Changes to a nanobody against a Ruminococcus DUF2262 protein

The starting design was a 118-residue nanobody, modelled with its three CDR loops and part of its framework lying across the strands and neighbouring loops of a DUF2262 domain-containing protein from Ruminococcus. All structures and changes in binding described here were computed, and none was measured.

Target sequence: MFGKKEQPPQPQTPQRVYIDTPFGQFTDYYEQHNNPSCCNVFDWYEDDGEPLEVTVFYDDPVAKTADKGFEALGRFLADKANVDYRVKMAALDALADSEGFIPDENGMLTSKSLFLDGMRIEYIEIDREGNAEFGIYECRAQDVRMVAVTLTDKGTFEVKVSRYGEEEW

Starting nanobody: EVQLVESGGGLVQPGGSLRLSCAASDYPYLPPLMGWYRQAPGKGREFVAAITRSGRKPYADSVKGRFTISRDNSKNTVYLQMNSLRAEDTAVYYCAAYEGIYDSSTYWGQGTQVTVSS

This is the structural model for those sequences.
């Protein structure tokens, strides 16, 4: 049994390590967390207050280089609306195939337009080869389906759908 | 790796309230999806509630209107406020978190016991 733990005062938050990129300063995770990546946030959607977290994995964490990942990010940021739409369309197609999508016989809850309006990209993670995973969580089914849409470095989509908590422990 | 530490369980009378906390460590940001499952003796594990980074909050039907999930990004902590507790809410409550590409596994906490004695 673990009791409630009070957080100690935090007068000395560990100083973040940053790297400079063409897209601003990213927080490095390698030095303090042994995570071979860096992260920043972007205003992907202009209609809410939560910016989108983007993680870019290093090809060399000691040198902190991620040339293919930042090239991919540049393409996404230059064309956000189209990337957003294409990712959501790939997710929609996979959800329709997974049989977790049950249309209402009235049709109002299941139109493609309304379904797309309810989707949000929750994160982007770009591997060292420039493949980018866009995470979408579908929450209308009384549980959560996780839709991982990968836009490959060749411009194709690979999509996996799973349910939160289905894995055995 | 993400480590999850639950707290706030205990013994409570029917109609009472408890607030569970789940602190995520080893990350400067909360995982994109966190939530709670529960498991009563002799039963399977059941979904309770989750919260996404964008703030969407799915709930199981059995807890809607009584439980509220929330997050405090400055503390890397997710809370489950449980009101109007009933005997059938008695269970071990597990915090769960999902990470993306780097480690595409679901992480589970050790669990915290909630007992509602009638």
């Amino acid at each position: 049994m673990f009791g409630k733990k009070e957080q100690p005062p935090q007068p000395q938050t560990p100083q973040r390590v940053y790297i400079d990129t063409p897209f601003g300063q990213f927080t490095d995770y390698y030095e303090q967390h042994n995570n071979p990546s860096c992260c920043n946030v972007f205003d992907w959607y202009e209609d809410d207050g939560e910016p989108l977290e983007v993680t870019v994995f290093y090809d060399d964490p000691v040198a902190k280089t991620a040339d293919k990942g930042f090239e991919a990010l540049g393409r996404f940021l230059a064309d956000k609306a189209n990337v957003d739409y294409r990712v959501k369309m790939a997710a929609l197609d996979a959800l329709a195939d997974s049989e977790g999508f049950i249309p209402d016989e009235n049709g109002m809850l299941t139109s493609k337009s309304l379904f797309l309006d309810g989707m949000r990209i929750e994160y982007i993670e770009i591997d060292r080869e420039g493949n980018a995973e866009f995470g979408i969580y579908e929450c209308r089914a009384q549980d959560v389906r996780m839709v991982a849409v990968t836009l490959t470095d060749k411009g194709t989509f690979e999509v996996k759908v799973s349910r939160y908590g289905e894995e055995e422990w | 790796e993400v480590q999850l530490v639950e707290s706030g369980g205990g013994l409570v009378q029917p109609g009472g309230s408890l607030r569970l906390s789940c602190a995520a460590s080893d990350y400067p940001y909360l995982p994109p999806l966190m939530g709670w499952y529960r498991q009563a003796p002799g039963k399977g594990r059941e979904f309770v509630a989750a919260i996404t980074r964008s703030g969407r909050k799915p709930y199981a039907d059995s807890v809607k209107g009584r439980f509220t999930i929330s997050r405090d990004n400055s503390k890397n902590t997710v809370y489950l406020q449980m009101n109007s507790l009933r005997a059938e809410d008695t269970a071990v409550y597990y915090c769960a978190a999902y990470e993306g590409i780097y480690d595409s596994s679901t992480y589970w906490g050790q669990g915290t016991q909630v007992t509602v004695s009638s």

Numbering runs sequentially along each chain, with no antibody scheme. In CDR1, Leu33 lay against target Tyr137, Val144, Met146 and Tyr164, while framework Tyr37 and Phe47 also met that Tyr164. CDR2 bonded to target Glu53 and Glu122, and the CDR3 backbone to Glu125. Each mutant was compared with the working design, the best one up to that point, which at first was the starting nanobody.

The mutant with P58G in CDR2 and Y102M in CDR3 was predicted to be harmless, though no improvement. Glycine gave up most of the proline's contact with target Cys139 and Val144. Methionine lost the tyrosine's packing against target Asn35, Pro36 and Phe57 but kept the backbone hydrogen bond to Glu125. Neither ring seemed essential here, and the working design was unchanged.

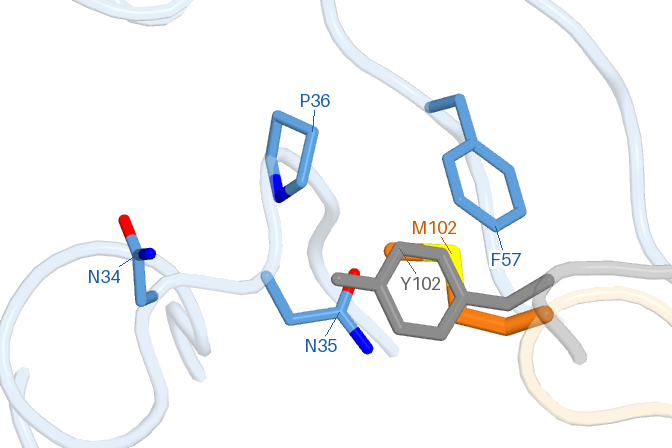
Y102M near target Asn35, Pro36 and Phe57, with the old side chain gray, the new one orange and target residues blue. Only one of the repeated predictions is pictured each time, with dashes for its possible hydrogen bonds; the discussion ignores those that don't recur across predictions.

Combining S54R in CDR2 with Y98I in CDR3 was expected to hurt. Ser54 had hydrogen-bonded to target Glu122 through both side chain and backbone, and Tyr98 had rested on target Met146. The mutant could not be placed reliably on the target, so its contacts offered no explanation, and it was dropped.

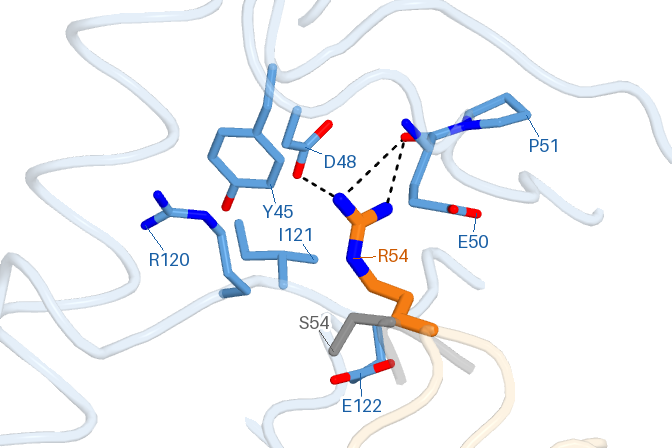
S54R with target Asp48, Glu50, Arg120 and Glu122.

G55R in CDR2 and E99K in CDR3 were together predicted to be very helpful. Neither original residue had held a steady contact. Arg55 now formed a salt bridge with target Glu50, while Lys99 formed one with target Glu125 and hydrogen-bonded to Thr55. The nanobody shifted, bringing its Tyr27 onto target Tyr29 and Glu53 and drawing its Tyr102 away from Asn35 and Pro36. Positive charge probably suited this acidic surface, although the gain could not be divided between the changes. This mutant became the working design.

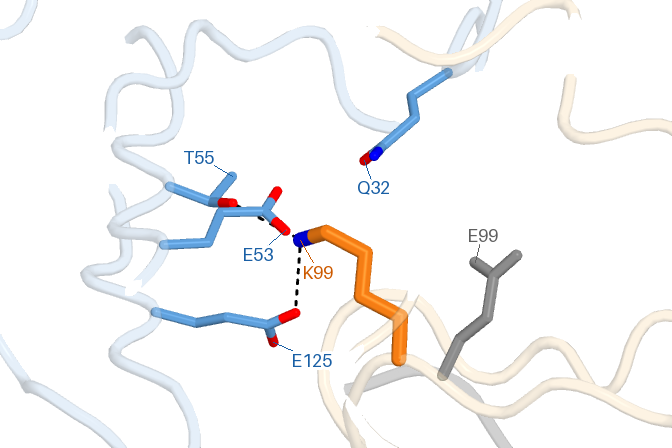
E99K with target Gln32, Glu53, Thr55 and Glu125.

The pairing of Y29F in CDR1 with T52S in CDR2 was expected to hurt badly. Phenylalanine covered the same target residues as tyrosine had: Cys39, Asn40, Val41 and Glu53. Serine stayed against target Tyr137 and added a hydrogen bond to Glu122. Elsewhere, binder Pro32 lost target Glu122, Leu33 lost Val144, and the packing around target Trp169 rearranged. These modest differences did not account for so large a setback.

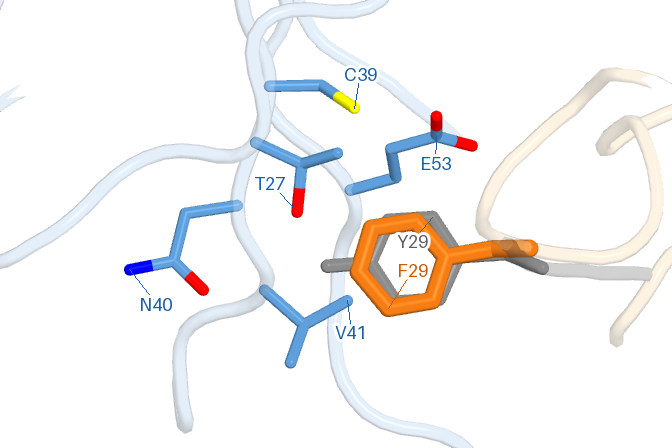
Y29F with target Cys39, Asn40, Val41 and Glu53.

A50L in CDR2, made with Y98L, was predicted to be harmful. Leu50 pressed against target Val144 and Tyr164, which alanine had only grazed, and Leu98 kept the tyrosine's contacts with target Met146 and Tyr164. Binder Leu33, however, lost Val144. The larger residue at 50 may have crowded an already occupied patch, or position 98 may have needed a flat ring.

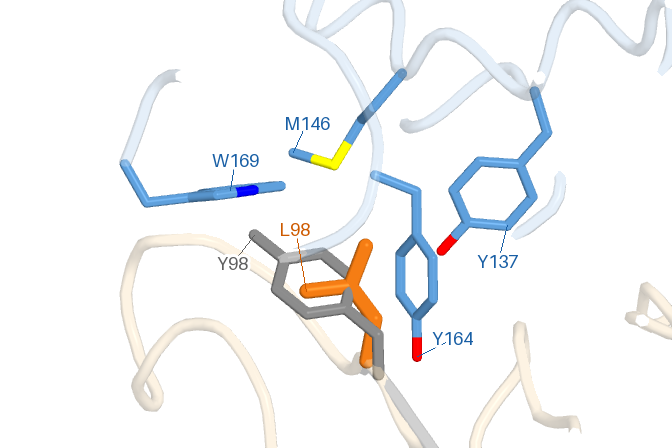
Y98L with target Tyr137, Met146, Tyr164 and Trp169.

The mutant carrying Y59H in CDR2 and Y102I was expected neither to help nor to hurt. Position 59 stayed at the margin, brushing target Ala141 instead of Gln142. Isoleucine at 102 kept target Phe57, traded Asp127 for Glu125 and made a backbone hydrogen bond to that glutamate. As with methionine, a nonaromatic side chain seemed adequate there. The changes were not kept.

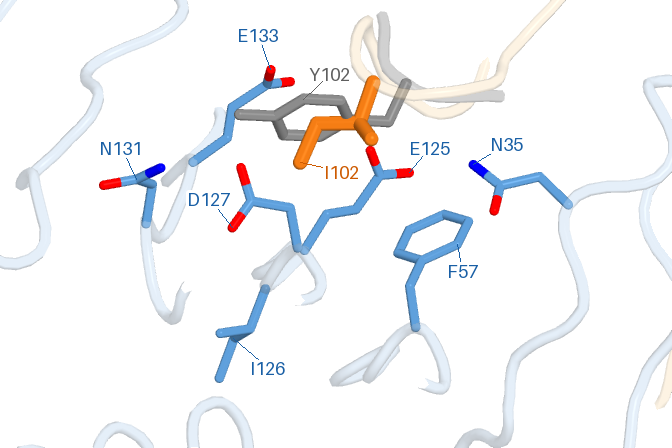
Y102I with target Phe57, Glu125 and Asp127.

L33Y in CDR1 together with Y59W was predicted to be very harmful, and no dependable binding arrangement emerged. Leu33 had sat among target Tyr137, Val144, Met146 and Tyr164, whereas Tyr59 had scarcely reached Gln142. A larger, polar ring may not have fitted the leucine's hydrophobic site, but the tryptophan could also have contributed.

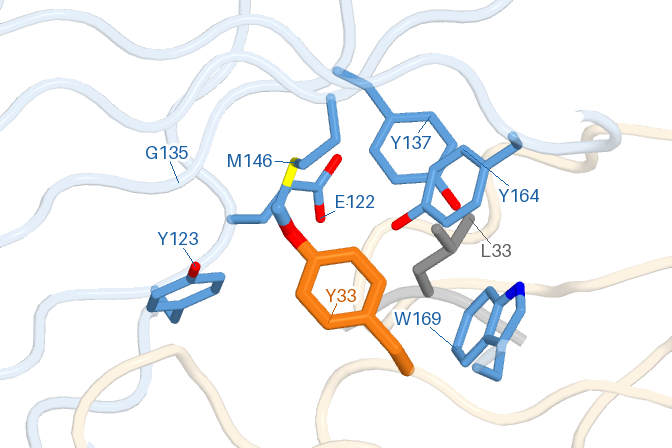
L33Y with target Tyr123, Tyr137, Met146 and Tyr164.

Making R55N and Y59I was expected to hurt. Asparagine held no steady contact, so the salt bridge from position 55 to target Glu50 disappeared, and isoleucine only skimmed target Ala141. Binder Arg53 also lost its bonds to target Asp48 and the Glu50 backbone. Framework Arg71 picked up Glu50, apparently without making up the difference. Weaker pairing with this acidic loop was the likeliest cause.

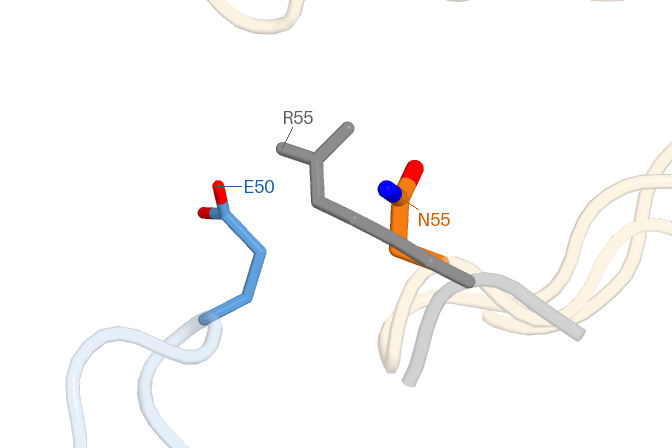
R55N with target Glu50.

When S54R was combined with P58G, the result was predicted to be very harmful. Arginine reached target Tyr45, Asp48 and Glu50 and formed a salt bridge with Asp48, but gave up the serine's hydrogen bonds to Glu122. Gly58 barely reached target Cys139. The nanobody moved, and its Tyr27 left target Glu53. Since P58G had been tolerated in an earlier background and both mutants with Arg54 had fared poorly, the arginine was the stronger suspect. A new salt bridge did not appear to repay the loss of a small, well-placed hydroxyl.

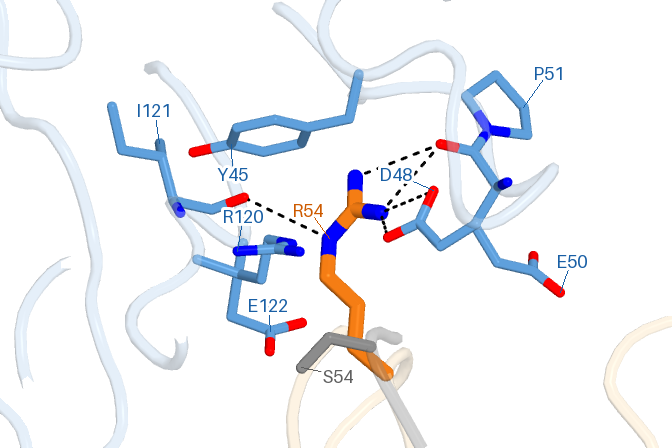
S54R with target Tyr45, Asp48, Glu50, Arg120 and Glu122.

R53K in CDR2 with A96L in CDR3 was expected to hurt. In the working design, Arg53 made salt bridges with target Asp48 and Glu122 and hydrogen bonds to the backbones of Glu50 and Ile121. Lysine lost these, keeping its own backbone bond to Glu122 and finding the backbone of target Pro51. Leu96 retained the backbone bond to target Tyr164 and added packing there. Charge alone seemed insufficient at 53, perhaps because arginine's broad guanidinium group can donate hydrogen bonds to several partners at once.

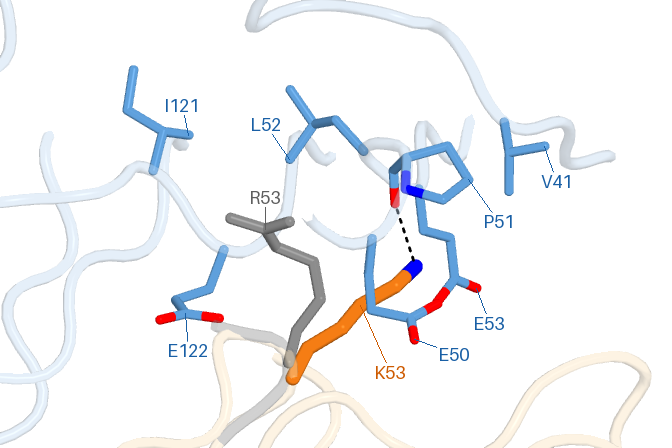
R53K with target Glu50, Pro51, Ile121 and Glu122.

The adjacent changes T52K and R53K were predicted to be severely harmful. Thr52 had rested against target Tyr137, beside the network of bonds made by Arg53. The model found no convincing placement for this mutant. A long, charged side chain at 52 may have added to the cost of losing the arginine.

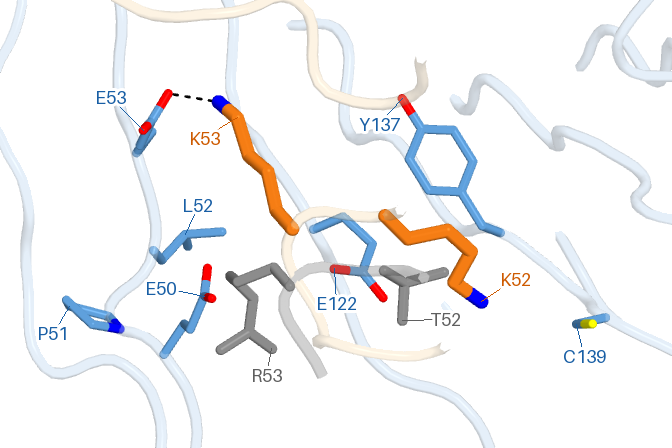
T52K and R53K with target Glu50, Glu53, Glu122 and Tyr137.

S54T, accompanied by Y107G in CDR3, was predicted to be harmless but brought no gain. Threonine preserved the serine's hydrogen bonds to target Glu122 and its contact with Arg120, consistent with a small hydroxyl side chain suiting this site. Position 107 had no steady contact in either form. The nanobody shifted, gaining backbone bonds from Ser25 and Tyr27 to target Arg16 while Tyr27 released target Glu53. The working design stayed as it was.

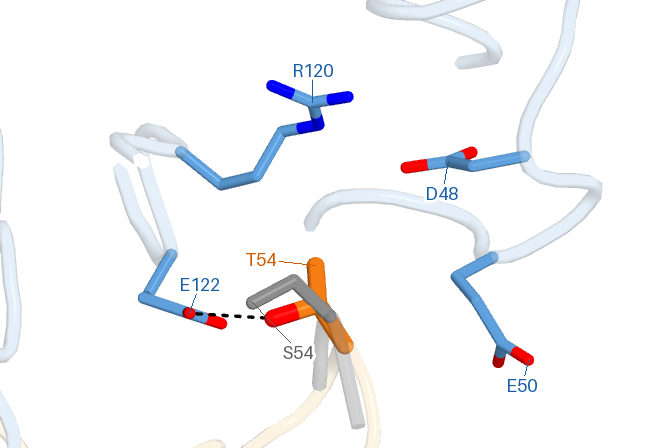
S54T with target Asp48, Glu50, Arg120 and Glu122.

Y29L with R53D was expected to hurt greatly, and the mutant had no trustworthy modelled position on the target. It removed the ring that lay over target Cys39, Asn40, Val41 and Glu53, and put a negative charge where arginine had paired with target Asp48 and Glu122. Repulsion was a plausible cause, though the loss of the ring could not be separated from it.

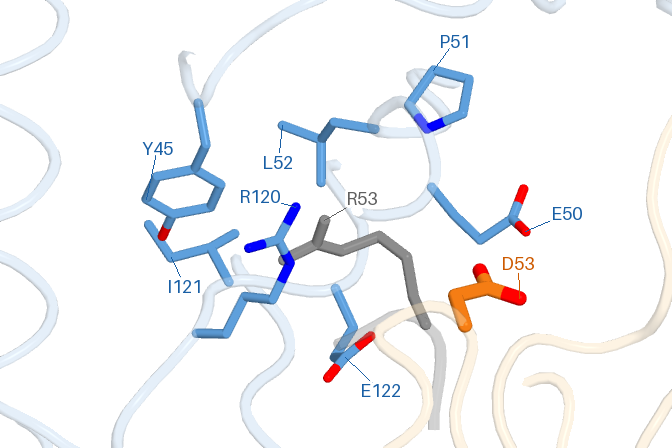
R53D with target Glu50, Arg120, Ile121 and Glu122.

The mutant with R53Y and the CDR3 change G100R was predicted to be very harmful. Tyr53 lay against target Glu53 and Glu122 and kept the backbone bond to Glu122, but the arginine's salt bridges were gone. Arg100 leaned on target Glu125, which glycine had barely reached, without forming a salt bridge, and neighbouring Ile101 lost its backbone bond to target Glu133. Positive charge at 100 did not seem to compensate for its removal at 53.

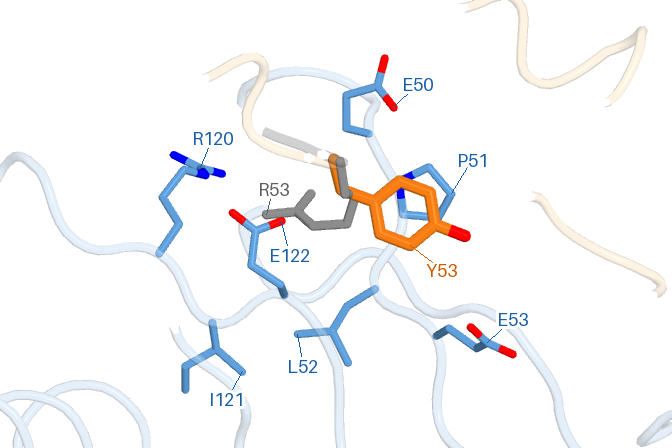
R53Y with target Glu50, Glu53, Ile121 and Glu122.

T52S combined with K99G was expected to hurt a great deal. The nanobody adopted a different pose, in which Ser52 had left target Tyr137 and only brushed Glu53. Glycine at 99 replaced none of the lysine's bonds to target Thr55 and Glu125. Losing that anchor probably mattered, but every mutant that replaced Thr52 had also done badly, so either change could have been responsible.

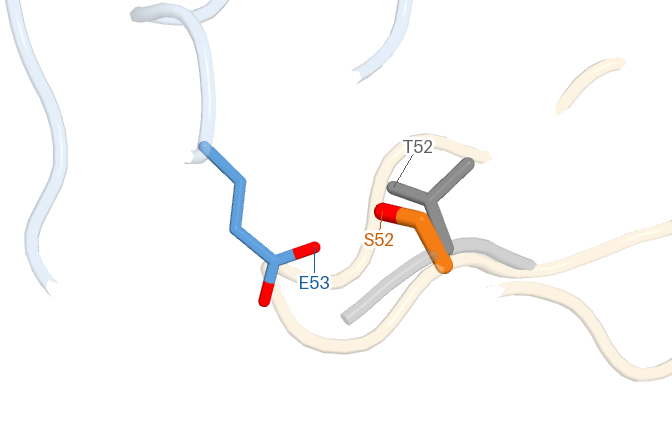
T52S with target Glu53, the old binder laid onto the new pose.

The CDR3 changes D103N and S105G were predicted to be helpful. Neither original side chain had a steady partner. Asn103 hydrogen-bonded to target Glu125, and Gly105 came lightly against target Glu167. Binder Val2 also gained a backbone bond to target Tyr29, and Ala96 regained its packing on Tyr164. Swapping an acid for a neutral hydrogen-bond donor probably eased repulsion near Glu125, and glycine may have let the loop settle, although neither was tested alone. This mutant became the working design.

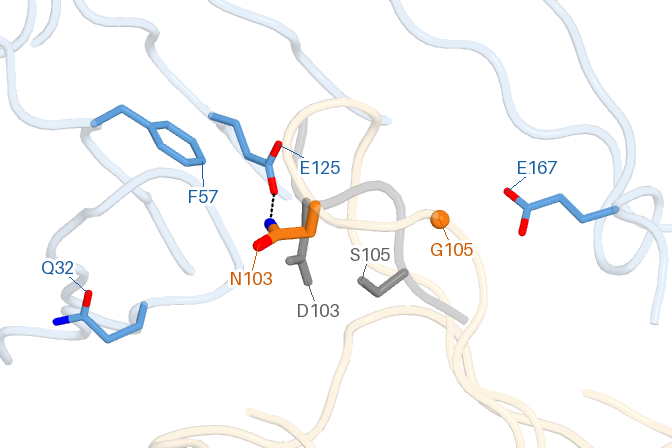
D103N and S105G with target Gln32, Phe57, Glu125 and Glu167.

Y29W with Y98H was predicted to be harmless, leaving the design about level. Tryptophan covered the same target residues as tyrosine. His98 kept target Met146, left Tyr164, and met Tyr123 and Tyr137, hydrogen-bonding to the latter. Meanwhile binder Lys99 lost its bonds to target Glu53 and Thr55. Gains and losses may have cancelled, and the changes were not kept.

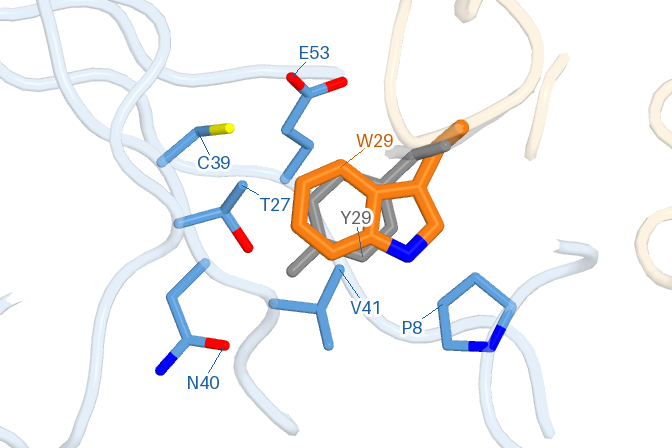
Y29W with target Cys39, Asn40, Val41 and Glu53.

The best design overall carried G55R, E99K, D103N and S105G. It was predicted to bind far better than the starting nanobody, with a confidently modelled interface.

Final nanobody: EVQLVESGGGLVQPGGSLRLSCAASDYPYLPPLMGWYRQAPGKGREFVAAITRSRRKPYADSVKGRFTISRDNSKNTVYLQMNSLRAEDTAVYYCAAYKGIYNSGTYWGQGTQVTVSS

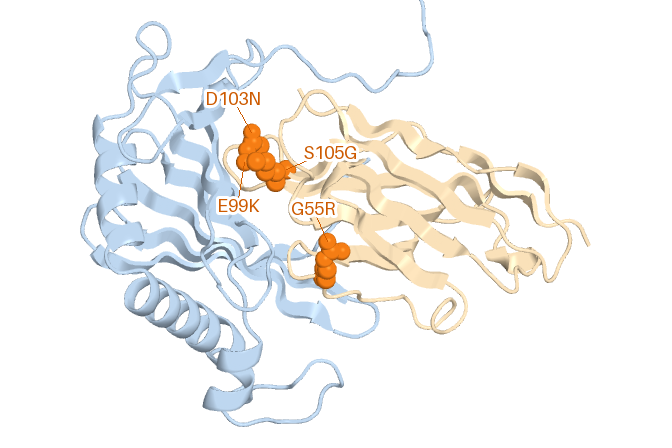
The final complex, with the target pale blue, the nanobody pale orange and the side chains that differ from the start as orange spheres.

The predictions favored a binder that met this target's acidic residues with well-placed positive charges and hydrogen-bond donors. That meant arginine at 53 for target Asp48 and Glu122, arginine at 55 for Glu50, lysine at 99 for Glu53 and Glu125, and asparagine at 103 for Glu125. Position 54 suited serine or threonine beside target Glu122, and position 52 did best as threonine against Tyr137.

The hydrophobic part of the interface favored Leu33 and a small residue at 50, with framework Tyr37 and Phe47, against the patch around target Tyr164. Rings with a polar group were favored at 29 (tyrosine or tryptophan) and at 98 (tyrosine or histidine). Positions 58, 102 and 107 tolerated the substitutions tried, in at least one background, and 59 accepted histidine. Because all changes came in pairs, these preferences remained inferences. The predictions argued against replacing Arg53, even with lysine, removing the positive charge at 55 or 99, placing acidic side chains near target Glu125, and adding bulk at 33, 50 or 52 or a long side chain at 54.